# Shaping a helical minibinder to a bacterial lipocalin

The surface the binder covers on this bacterial lipocalin family protein is made of several strands, adjoining loops and a little helix, and it mixes aromatic, aliphatic, polar and charged side chains. Every structure and binding effect described here is a computational prediction, and none has been measured.

Target sequence: MRSSLAVVRPGPSLVAALVAATLAACSASRPPAAPCPATPSTPAVTPAATPAAMPTAISPATLQGAWVVDLRGAPGDEPYTQPFVVEAVDETARSLRGSFYNSEISWSRFNTAWGKLVITFITSDGQGEYVHTATLEGDTLVGSSTAQHRNLLVPWTATRAP

Starting binder: QEEEELIEELTEEERREYREERRKLLKAIRQALRSKRDGDSLDKVIMALMSFRNLVRNLRRRVRRRRRQ

The two are predicted to dock like this:
């Protein structure tokens, strides 16, 4: 009875509820005037230069090449590394090709709309799919791998291979 | 017999790939055994095992293609 029930399937309805709540909050609080203003802006607080640089600081082509993925179990553990090789980046399709853990990437996508390079890609172990996501933080990819059929979540970081 | 026959049909480079990936799997297992962490420390071992199985599957595909040449 108890136990295993901690694992709640992240079903479509849970995802839909989270999205709907977000949208409803925005809609429901239709700003009287404004809003979120994002900015009232004086962005003066942010030196104007920063906003101008935001959209162009991201170059997905920098993903190309070899990365060393470190999957140590905890920050104090010894490194455990595996390769992530990006053979090509297609900026028009917003995708990449390559391999992760000796598995060919079967599908991928990246997104830069929030001012960071976010990637996702899929590999398979023959019985199910692994979904990998990461964000580029400086020179480091910070990400995780999940596989529902293995009940698995592994966080990881990756740096350029020497 | 099945895996031993595969190994005999691999090129030298493919055998090196096989041995290296097996070594990484054994390293992951040893690290998990030394960990004093909670039970979730095994997820790395699962990924290492799956990486090894994927390599073996890829090697079998390469051998099958060579046989059909």
């Amino acid at each position: 009875m108890r136990s295993s029930l901690a694992v709640v399937r992240p079903g479509p309805s849970l995802v839909a509820a989270l999205v709907a709540a977000t949208l409803a909050a925005c809609s429901a609080s239709r700003p009287p005037a404004a809003p979120c203003p994002a900015t009232p802006s004086t962005p003066a607080v942010t030196p104007a230069a920063t906003p101008a640089a935001m959209p162009t600081a991201i170059s997905p082509a920098t993903l190309q090449g070899a990365w060393v993925v470190d999957l140590r179990g905890a920050p104090g553990d010894e490194p455990y590394t595996q390769p992530f090789v990006v053979e090509a980046v297609d900026e028009t399709a917003r995708s990449l090709r390559g391999s992760f853990y000796n598995s060919e990437i079967s599908w991928s996508r990246f997104n830069t709309a929030w001012g960071k390079l976010v990637i996702t890609f899929i590999t398979s172990d023959g019985q199910g799919e692994y979904v990998h996501t990461a964000t580029l933080e400086g020179d480091t990819l910070v990400g995780s791998s999940t596989a529902q059929h293995r009940n698995l979540l592994v966080p990881w970081t990756a740096t350029r291979a020497p | 017999q099945e895996e031993e026959e595969l190994i005999e049909e691999l090129t030298e480079e493919e055998r090196r790939e096989y041995r290296e990936e097996r070594r990484k799997l054994l390293k992951a297992i040893r690290q998990a055994l030394r960990s004093k962490r909670d039970g979730d420390s095994l997820d790395k071992v699962i990924m290492a095992l799956m990486s090894f199985r994927n390599l073996v599957r890829n090697l079998r595909r390469r051998v099958r293609r060579r046989r059909r040449q």

The 69-residue starting binder has no reliable modelled position on the target. Each variant makes substitutions in the template, the best binder so far, and is compared with it.

## 1. Lys44Arg

Predicted binding is essentially unchanged. The substitution keeps a positive charge in binder helix 3, and neither version docks convincingly. The starting binder remains the template.

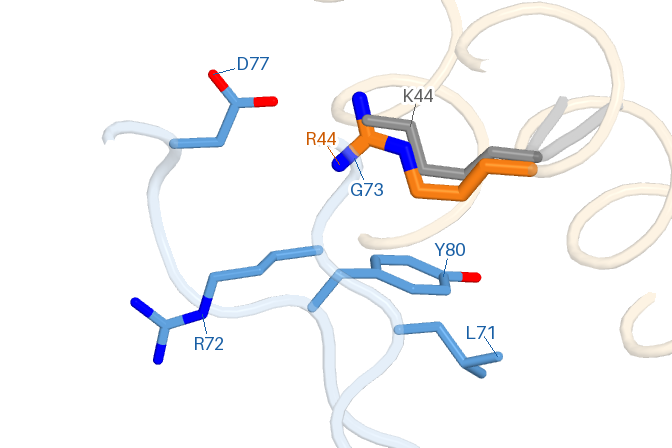
Lys44Arg near target Leu71, Asp77 and Tyr80, with the old binder overlaid on the new pose; close-ups show the old side chain in gray, the new in orange and target residues in blue. In every panel, a dashed line is a polar contact in that particular model; some don't hold up in repeat predictions, and the text doesn't count them.

## 2. Asp43Gln + Asn54Pro

The modelled interaction gets weaker, and the pair is dropped. Proline may disrupt helix 3, but without a dependable pose there are no contacts to explain the result.

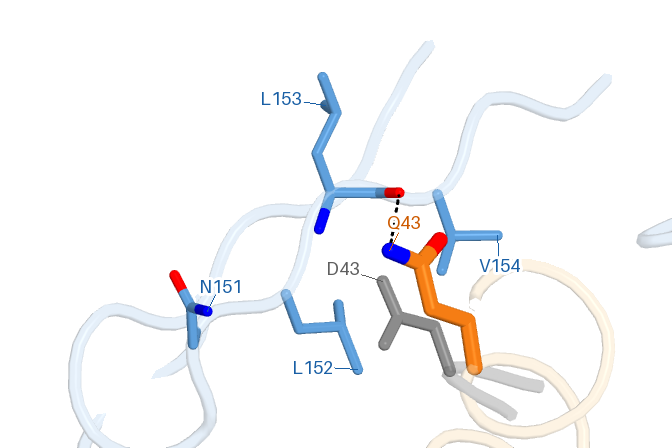
Asp43Gln beside target Leu152, Leu153 and Val154, with the old binder overlaid on the new pose.

## 3. Glu21Tyr + Ala48Leu

This variant is predicted to bind about as well as the template. Larger, more hydrophobic side chains in helices 2 and 3 leave its placement uncertain, and neither is kept.

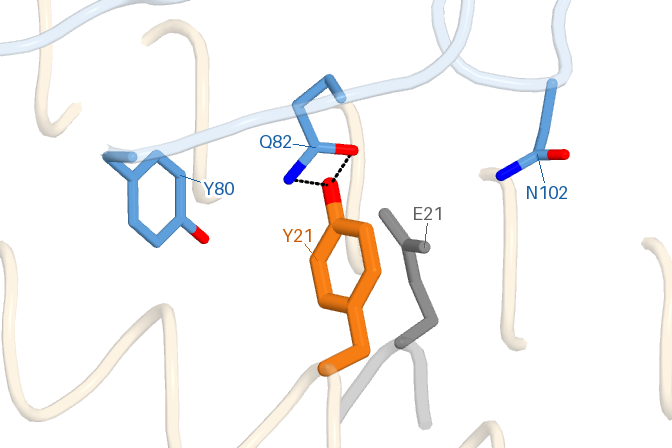
Glu21Tyr with target Tyr80, Gln82 and Asn102.

## 4. Met50Tyr

The modelled interaction gets stronger, and a credible pose appears. In helix 3, the new ring packs against target Tyr101, Asp125 and Tyr130, and the residue hydrogen-bonds to target Ser103 and Thr123. Tyrosine offers a flat face and a hydroxyl that methionine lacks, which probably suits this partly aromatic, partly polar patch. This variant becomes the template.

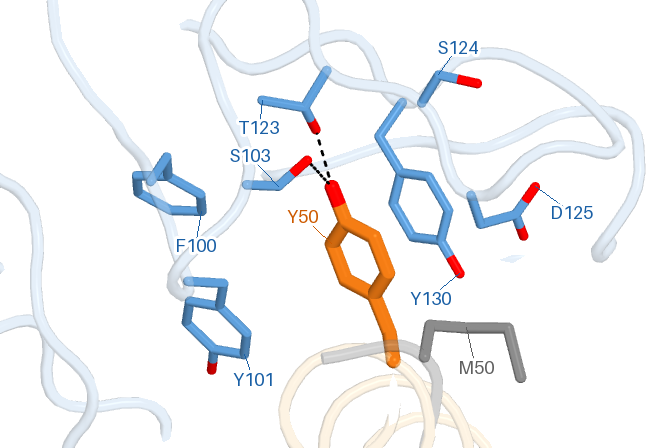
Met50Tyr among target Tyr101, Ser103, Thr123, Asp125 and Tyr130.

## 5. Glu21Asn

Predicted binding hardly moves. Binder Glu21 in helix 2 hydrogen-bonds to target Gln82, whereas the shorter asparagine only grazes it. Binder Ser51 gains packing on Gln82 and a hydrogen bond to target Asn102, perhaps compensating. The template stays.

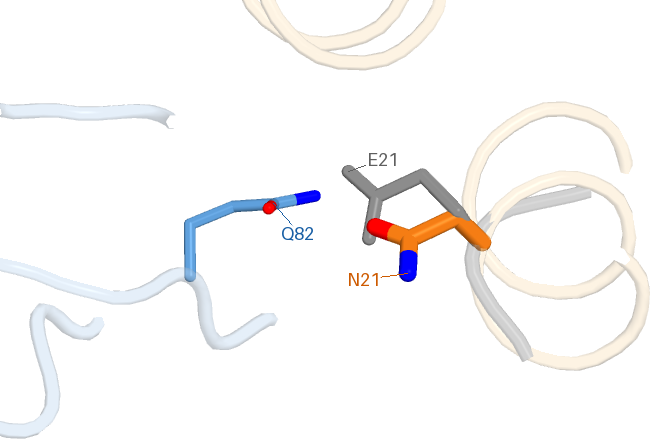
Glu21Asn near target Gln82, with the old binder overlaid on the new pose.

## 6. Ser51Ala + Asn54Gly

This pair is predicted to bind far better. Binder Ser51 hydrogen-bonds to target Gln82 and rests on Tyr101; alanine packs on both, and its backbone bonds to target Asn102. Binder Asn54 bonds to the Tyr101 backbone and packs on target Asn102 and Ser103, while glycine merely brushes all three.

Binder Tyr50 trades its bond to Ser103 for one to the target Phe100 backbone, and binder Ala28 and Lys44 make new contacts with target Tyr80. Smaller side chains may let helix 3 seat more snugly, though their separate contributions are unknown. Both enter the template.

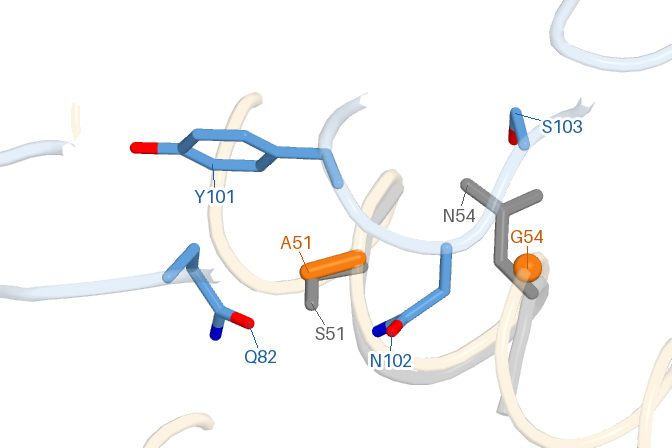
Ser51Ala + Asn54Gly facing target Gln82, Tyr101, Asn102 and Ser103.

## 7. Asp43Tyr

The modelled interaction becomes much weaker. Tyrosine packs on target Leu152 and Val154 just as aspartate does, but farther along helix 3, binder Ala51 and Asn58 lose their hydrogen bonds to target Asn102. Binder Ala28 also leaves target Tyr80. The bulky ring may disturb how the binder sits, so Asp43 stays.

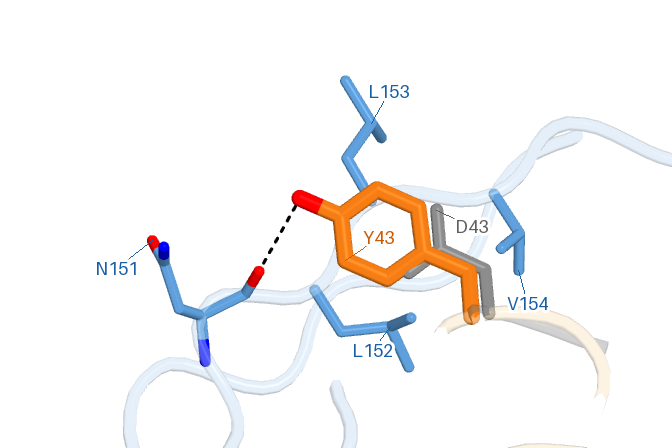
Asp43Tyr against target Leu152 and Val154.

## 8. Asp43Glu + Tyr50Phe

Binding is predicted to be far worse. Glutamate retains target Leu152 but loses Val154. Phenylalanine occupies the same patch as tyrosine but, lacking the hydroxyl, makes no hydrogen bonds to target Thr123 or the Phe100 backbone. Binder Ala28 and Lys44 also release target Tyr80. Either substitution could be responsible, and both are discarded.

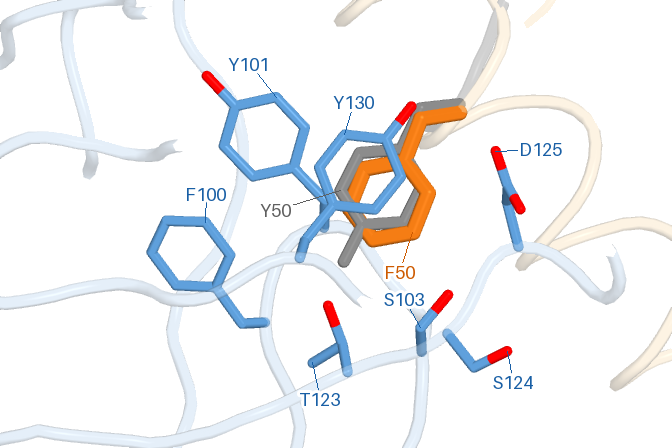
Tyr50Phe with target Phe100, Tyr101, Thr123 and Tyr130.

## 9. Tyr50Phe + Gly54Asn

Here the modelled interaction weakens sharply, and no trustworthy pose remains. The pair removes the hydroxyl at binder position 50 and restores a side chain facing target Tyr101, Asn102 and Ser103. Lost hydrogen bonding and crowding may both contribute. The template is unchanged.

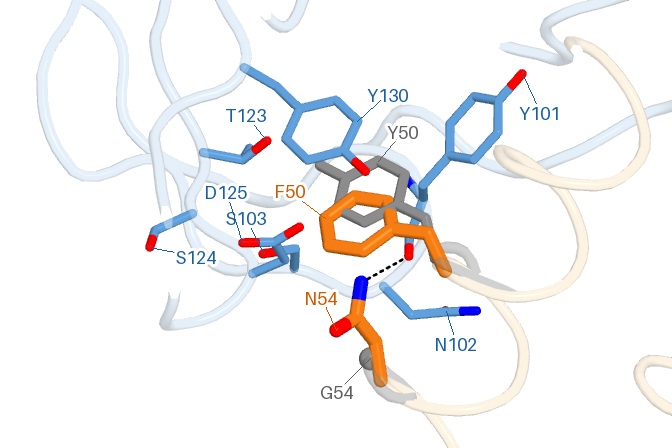
Tyr50Phe + Gly54Asn near target Tyr101, Asn102, Ser103 and Thr123.

## 10. Lys24Gln + Gly54Asp

The variant is predicted to bind worse. In helix 2, Lys24 bonds to the target Thr81 backbone; glutamine instead uses its own backbone to bond to target Tyr80. Aspartate at binder position 54 packs against target Asp125, a potentially repulsive pairing. The binder shifts, losing the salt bridge from its Lys27 to target Glu78. Neither substitution is retained.

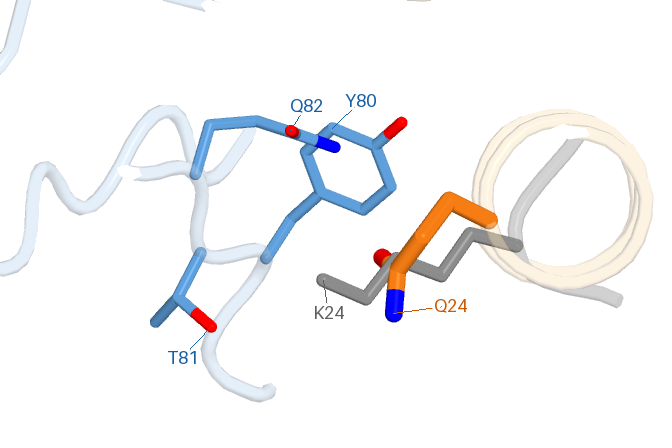
Lys24Gln beside target Tyr80, Thr81 and Gln82.

## 11. Lys27Tyr + Lys44Met

The modelled interaction holds about level. At binder position 27, a salt bridge with target Glu78 gives way to a bond to its backbone and packing on target Tyr80. Methionine keeps Lys44's packing on target Leu71 and Tyr80, suggesting that the hydrocarbon stretch supplies that contact, although the backbone bond to Tyr80 disappears. Gains and losses seem to cancel, and the template stands.

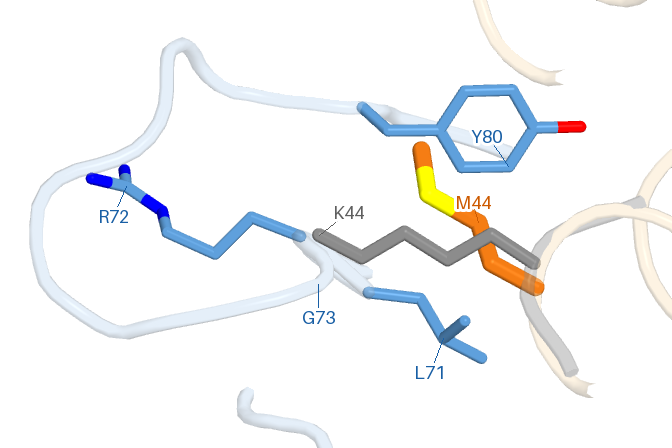
Lys44Met with target Leu71, Gly73 and Tyr80.

## 12. Ala28Asp + Ser41Ala

Predicted binding improves greatly. In helix 2, aspartate keeps alanine's packing on target Tyr80 and adds a hydrogen bond through its own backbone. Nearby, binder Gln31 now packs on target Glu78 and Tyr80 and bonds to the Pro79 backbone, while binder Glu21 and Lys27 lose their links to target Gln82 and Glu78.

Binder position 41 in helix 3 makes no lasting target contact either way, though alanine may stabilize the helix. A better fit to the Tyr80 loop is a plausible explanation, but neither substitution is tested alone. Both join the template.

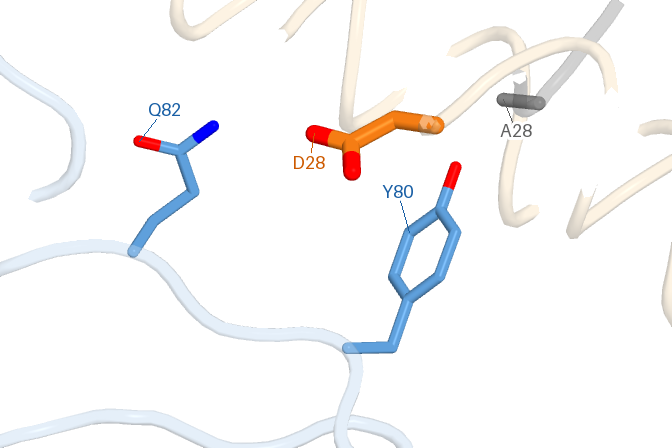
Ala28Asp near target Tyr80 and Gln82.

## 13. Arg53Leu

The modelled interaction gets much weaker. Binder Arg53 in helix 3 lies near target Arg150, so removing its charge might seem helpful. Yet leucine only skims target Asp125, the pose moves, and binder Gln31 stops packing on target Tyr80. The local contacts do not explain the size of the loss. Arg53 is retained.

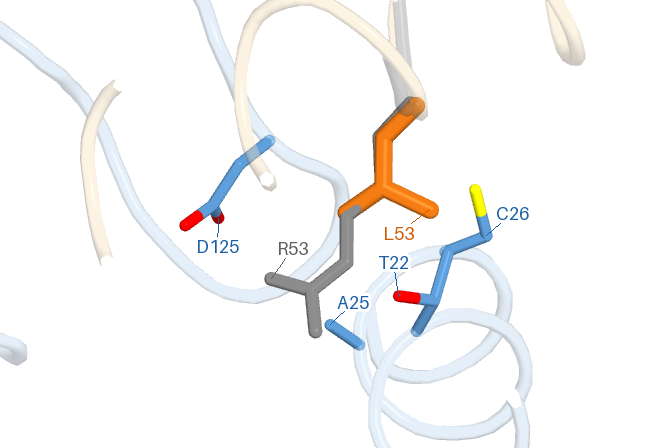
Arg53Leu with target Thr22, Ala25, Cys26 and Asp125, the old binder overlaid on the new pose.

## 14. Ile46Glu + Asn58Ser

This variant is predicted to bind far worse and has no clear docking position. In helix 3 of the template, Ile46 packs on target Arg150 and Leu152, and Asn58 bonds to the target Asn102 backbone. Glutamate may be too polar for the first role, and serine too short for the second. Both are dropped.

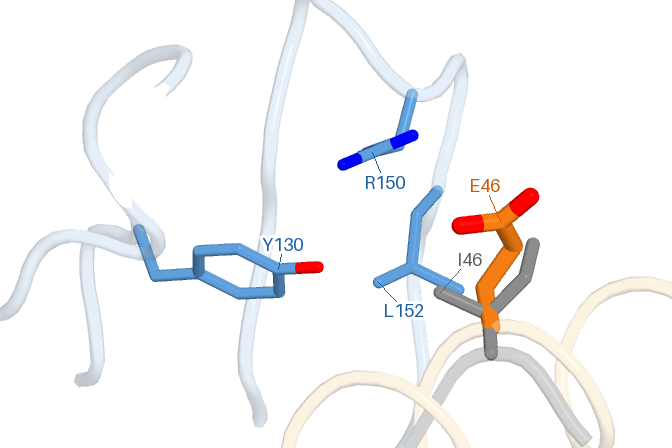
Ile46Glu near target Tyr130, Arg150 and Leu152.

## 15. Asp43Trp + Tyr50Lys

Modelled binding falls steeply, and the pose becomes unreliable. Tryptophan adds bulk where binder Asp43 meets target Leu152 and Val154, as tyrosine did in variant 7. Lysine removes the ring that packs on target Phe100, Tyr101 and Tyr130. Either could be costly, and the template stays.

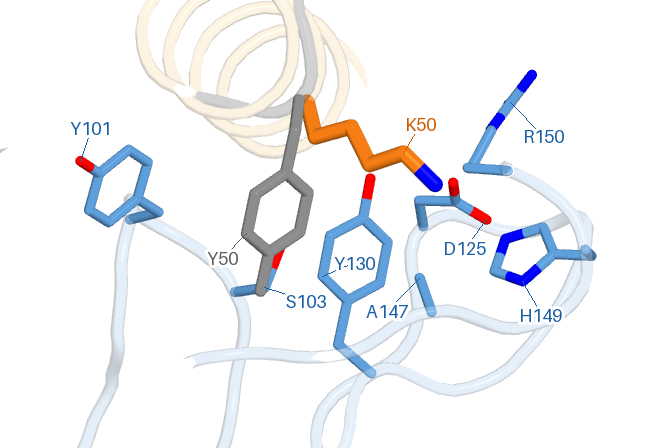
Tyr50Lys near target Tyr101, Asp125 and Tyr130, with the variant overlaid on the template's pose.

## 16. Gln31His + Arg57Tyr

The pair is predicted to bind much worse, with no settled placement. In the template, Gln31 holds the target loop from Glu78 to Tyr80, while Arg57 in helix 3 bonds to target Ser103 and the backbones of Ser124 and Asp125. Rigid rings probably cannot reproduce the reach and bonding of these flexible side chains. Neither is kept.

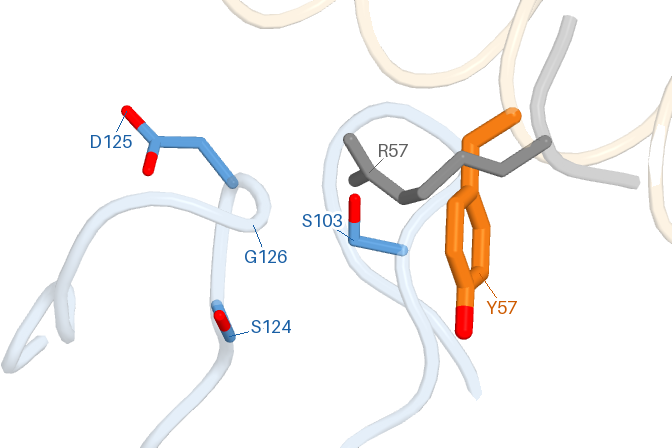
Arg57Tyr near target Ser103, Ser124 and Asp125, with the variant overlaid on the template's pose.

## 17. Tyr50Leu + Arg57Asn

The modelled interaction is far weaker. Leucine still packs on target Tyr101, Asp125 and Tyr130 but loses both of tyrosine's hydrogen bonds. The short asparagine has no persistent target contact in place of arginine's network. Binder Arg53 picks up Asp125, apparently too little compensation, and binder Gln31 and Arg34 lose contact with target Glu78. The pair is discarded.

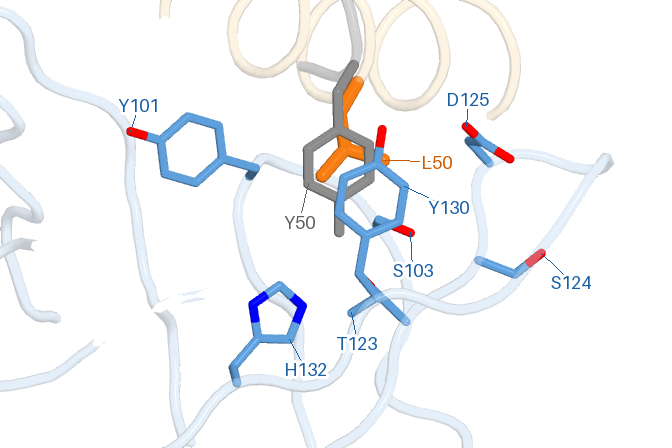
Tyr50Leu among target Tyr101, Thr123, Asp125 and Tyr130.

## 18. Met47Arg + Arg57Lys

Binding is predicted to be much worse, and docking becomes uncertain. Binder Met47 in helix 3 lies against target Leu71, Tyr101 and Val154, a hydrophobic setting likely to resist arginine's charge. Lysine keeps the charge at binder position 57 but lacks arginine's broad hydrogen-bonding head. The effects cannot be separated, and the template stands.

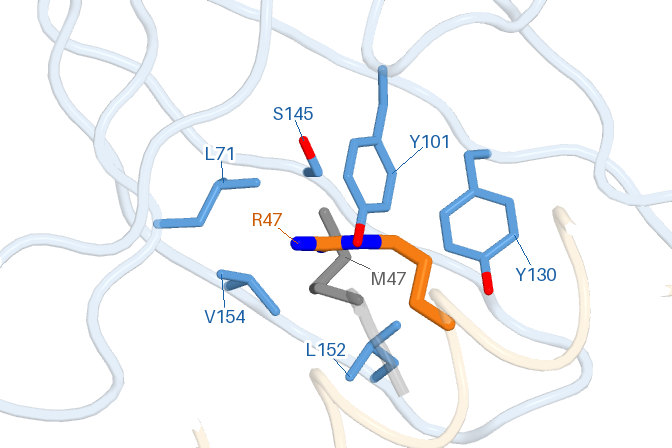
Met47Arg with target Leu71, Tyr101, Leu152 and Val154.

## 19. Asp28Ala + Tyr50Ile

The modelled interaction weakens greatly, leaving no dependable pose. Alanine reverses a substitution beside target Tyr80, and isoleucine lacks the ring and hydroxyl that engage target Tyr101, Tyr130 and Thr123. Since earlier designs dock with Ala28, the reversal alone seems unlikely to explain the lost pose. Neither is carried forward.

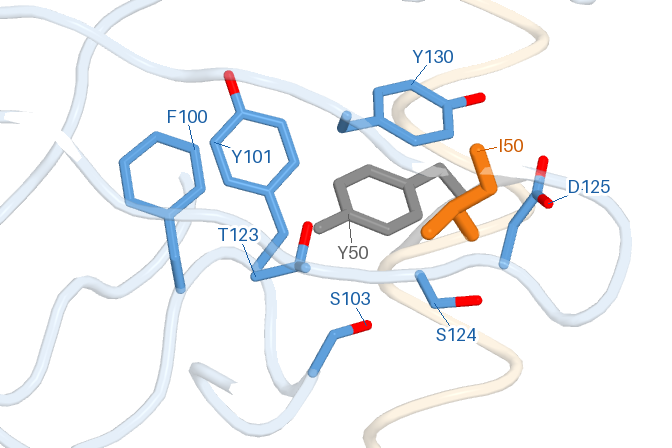
Tyr50Ile near target Phe100, Tyr101, Thr123 and Tyr130.

## The resulting design

Variant 12 is the best overall, carrying Ala28Asp + Ser41Ala + Met50Tyr + Ser51Ala + Asn54Gly. It has a confidently modelled interface and is predicted to bind far better than the starting binder.

Final binder: QEEEELIEELTEEERREYREERRKLLKDIRQALRSKRDGDALDKVIMALYAFRGLVRNLRRRVRRRRRQ

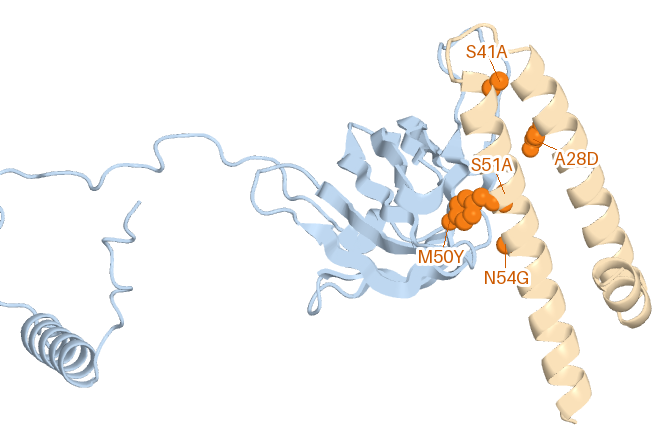
The whole final complex, with the target pale blue, the binder pale orange and side chains that differ from the start as orange spheres.

## What this target wants from a binder

The predictions favor a tyrosine at binder position 50, packing against target Tyr101 and Tyr130 and bonding to Thr123 and the Phe100 backbone. Every replacement fares far worse, though always alongside another substitution. Next to it, they favor the small pair Ala51 and Gly54, facing target Tyr101 and Asn102.

The rest of helix 3 appears to need hydrophobic side chains at 46 and 47 for target Leu152, Leu71 and Val154, and hydrogen-bond donors with enough reach at 57 and 58, here arginine and asparagine. These preferences also rest on paired substitutions.

On the other side, binder Asp28, Gln31, Ala32 and Lys44 surround target Tyr80, while binder Arg34 and Arg37 form salt bridges with target Glu78 and Asp77. Binder positions 21, 27 and 44 seem more forgiving.

The predictions argue against a bulky ring at binder position 43 and, less directly, against larger side chains at 54 or charges at 46 and 47. They also favor keeping Arg53 over leucine, despite its like-charged neighbor on the target.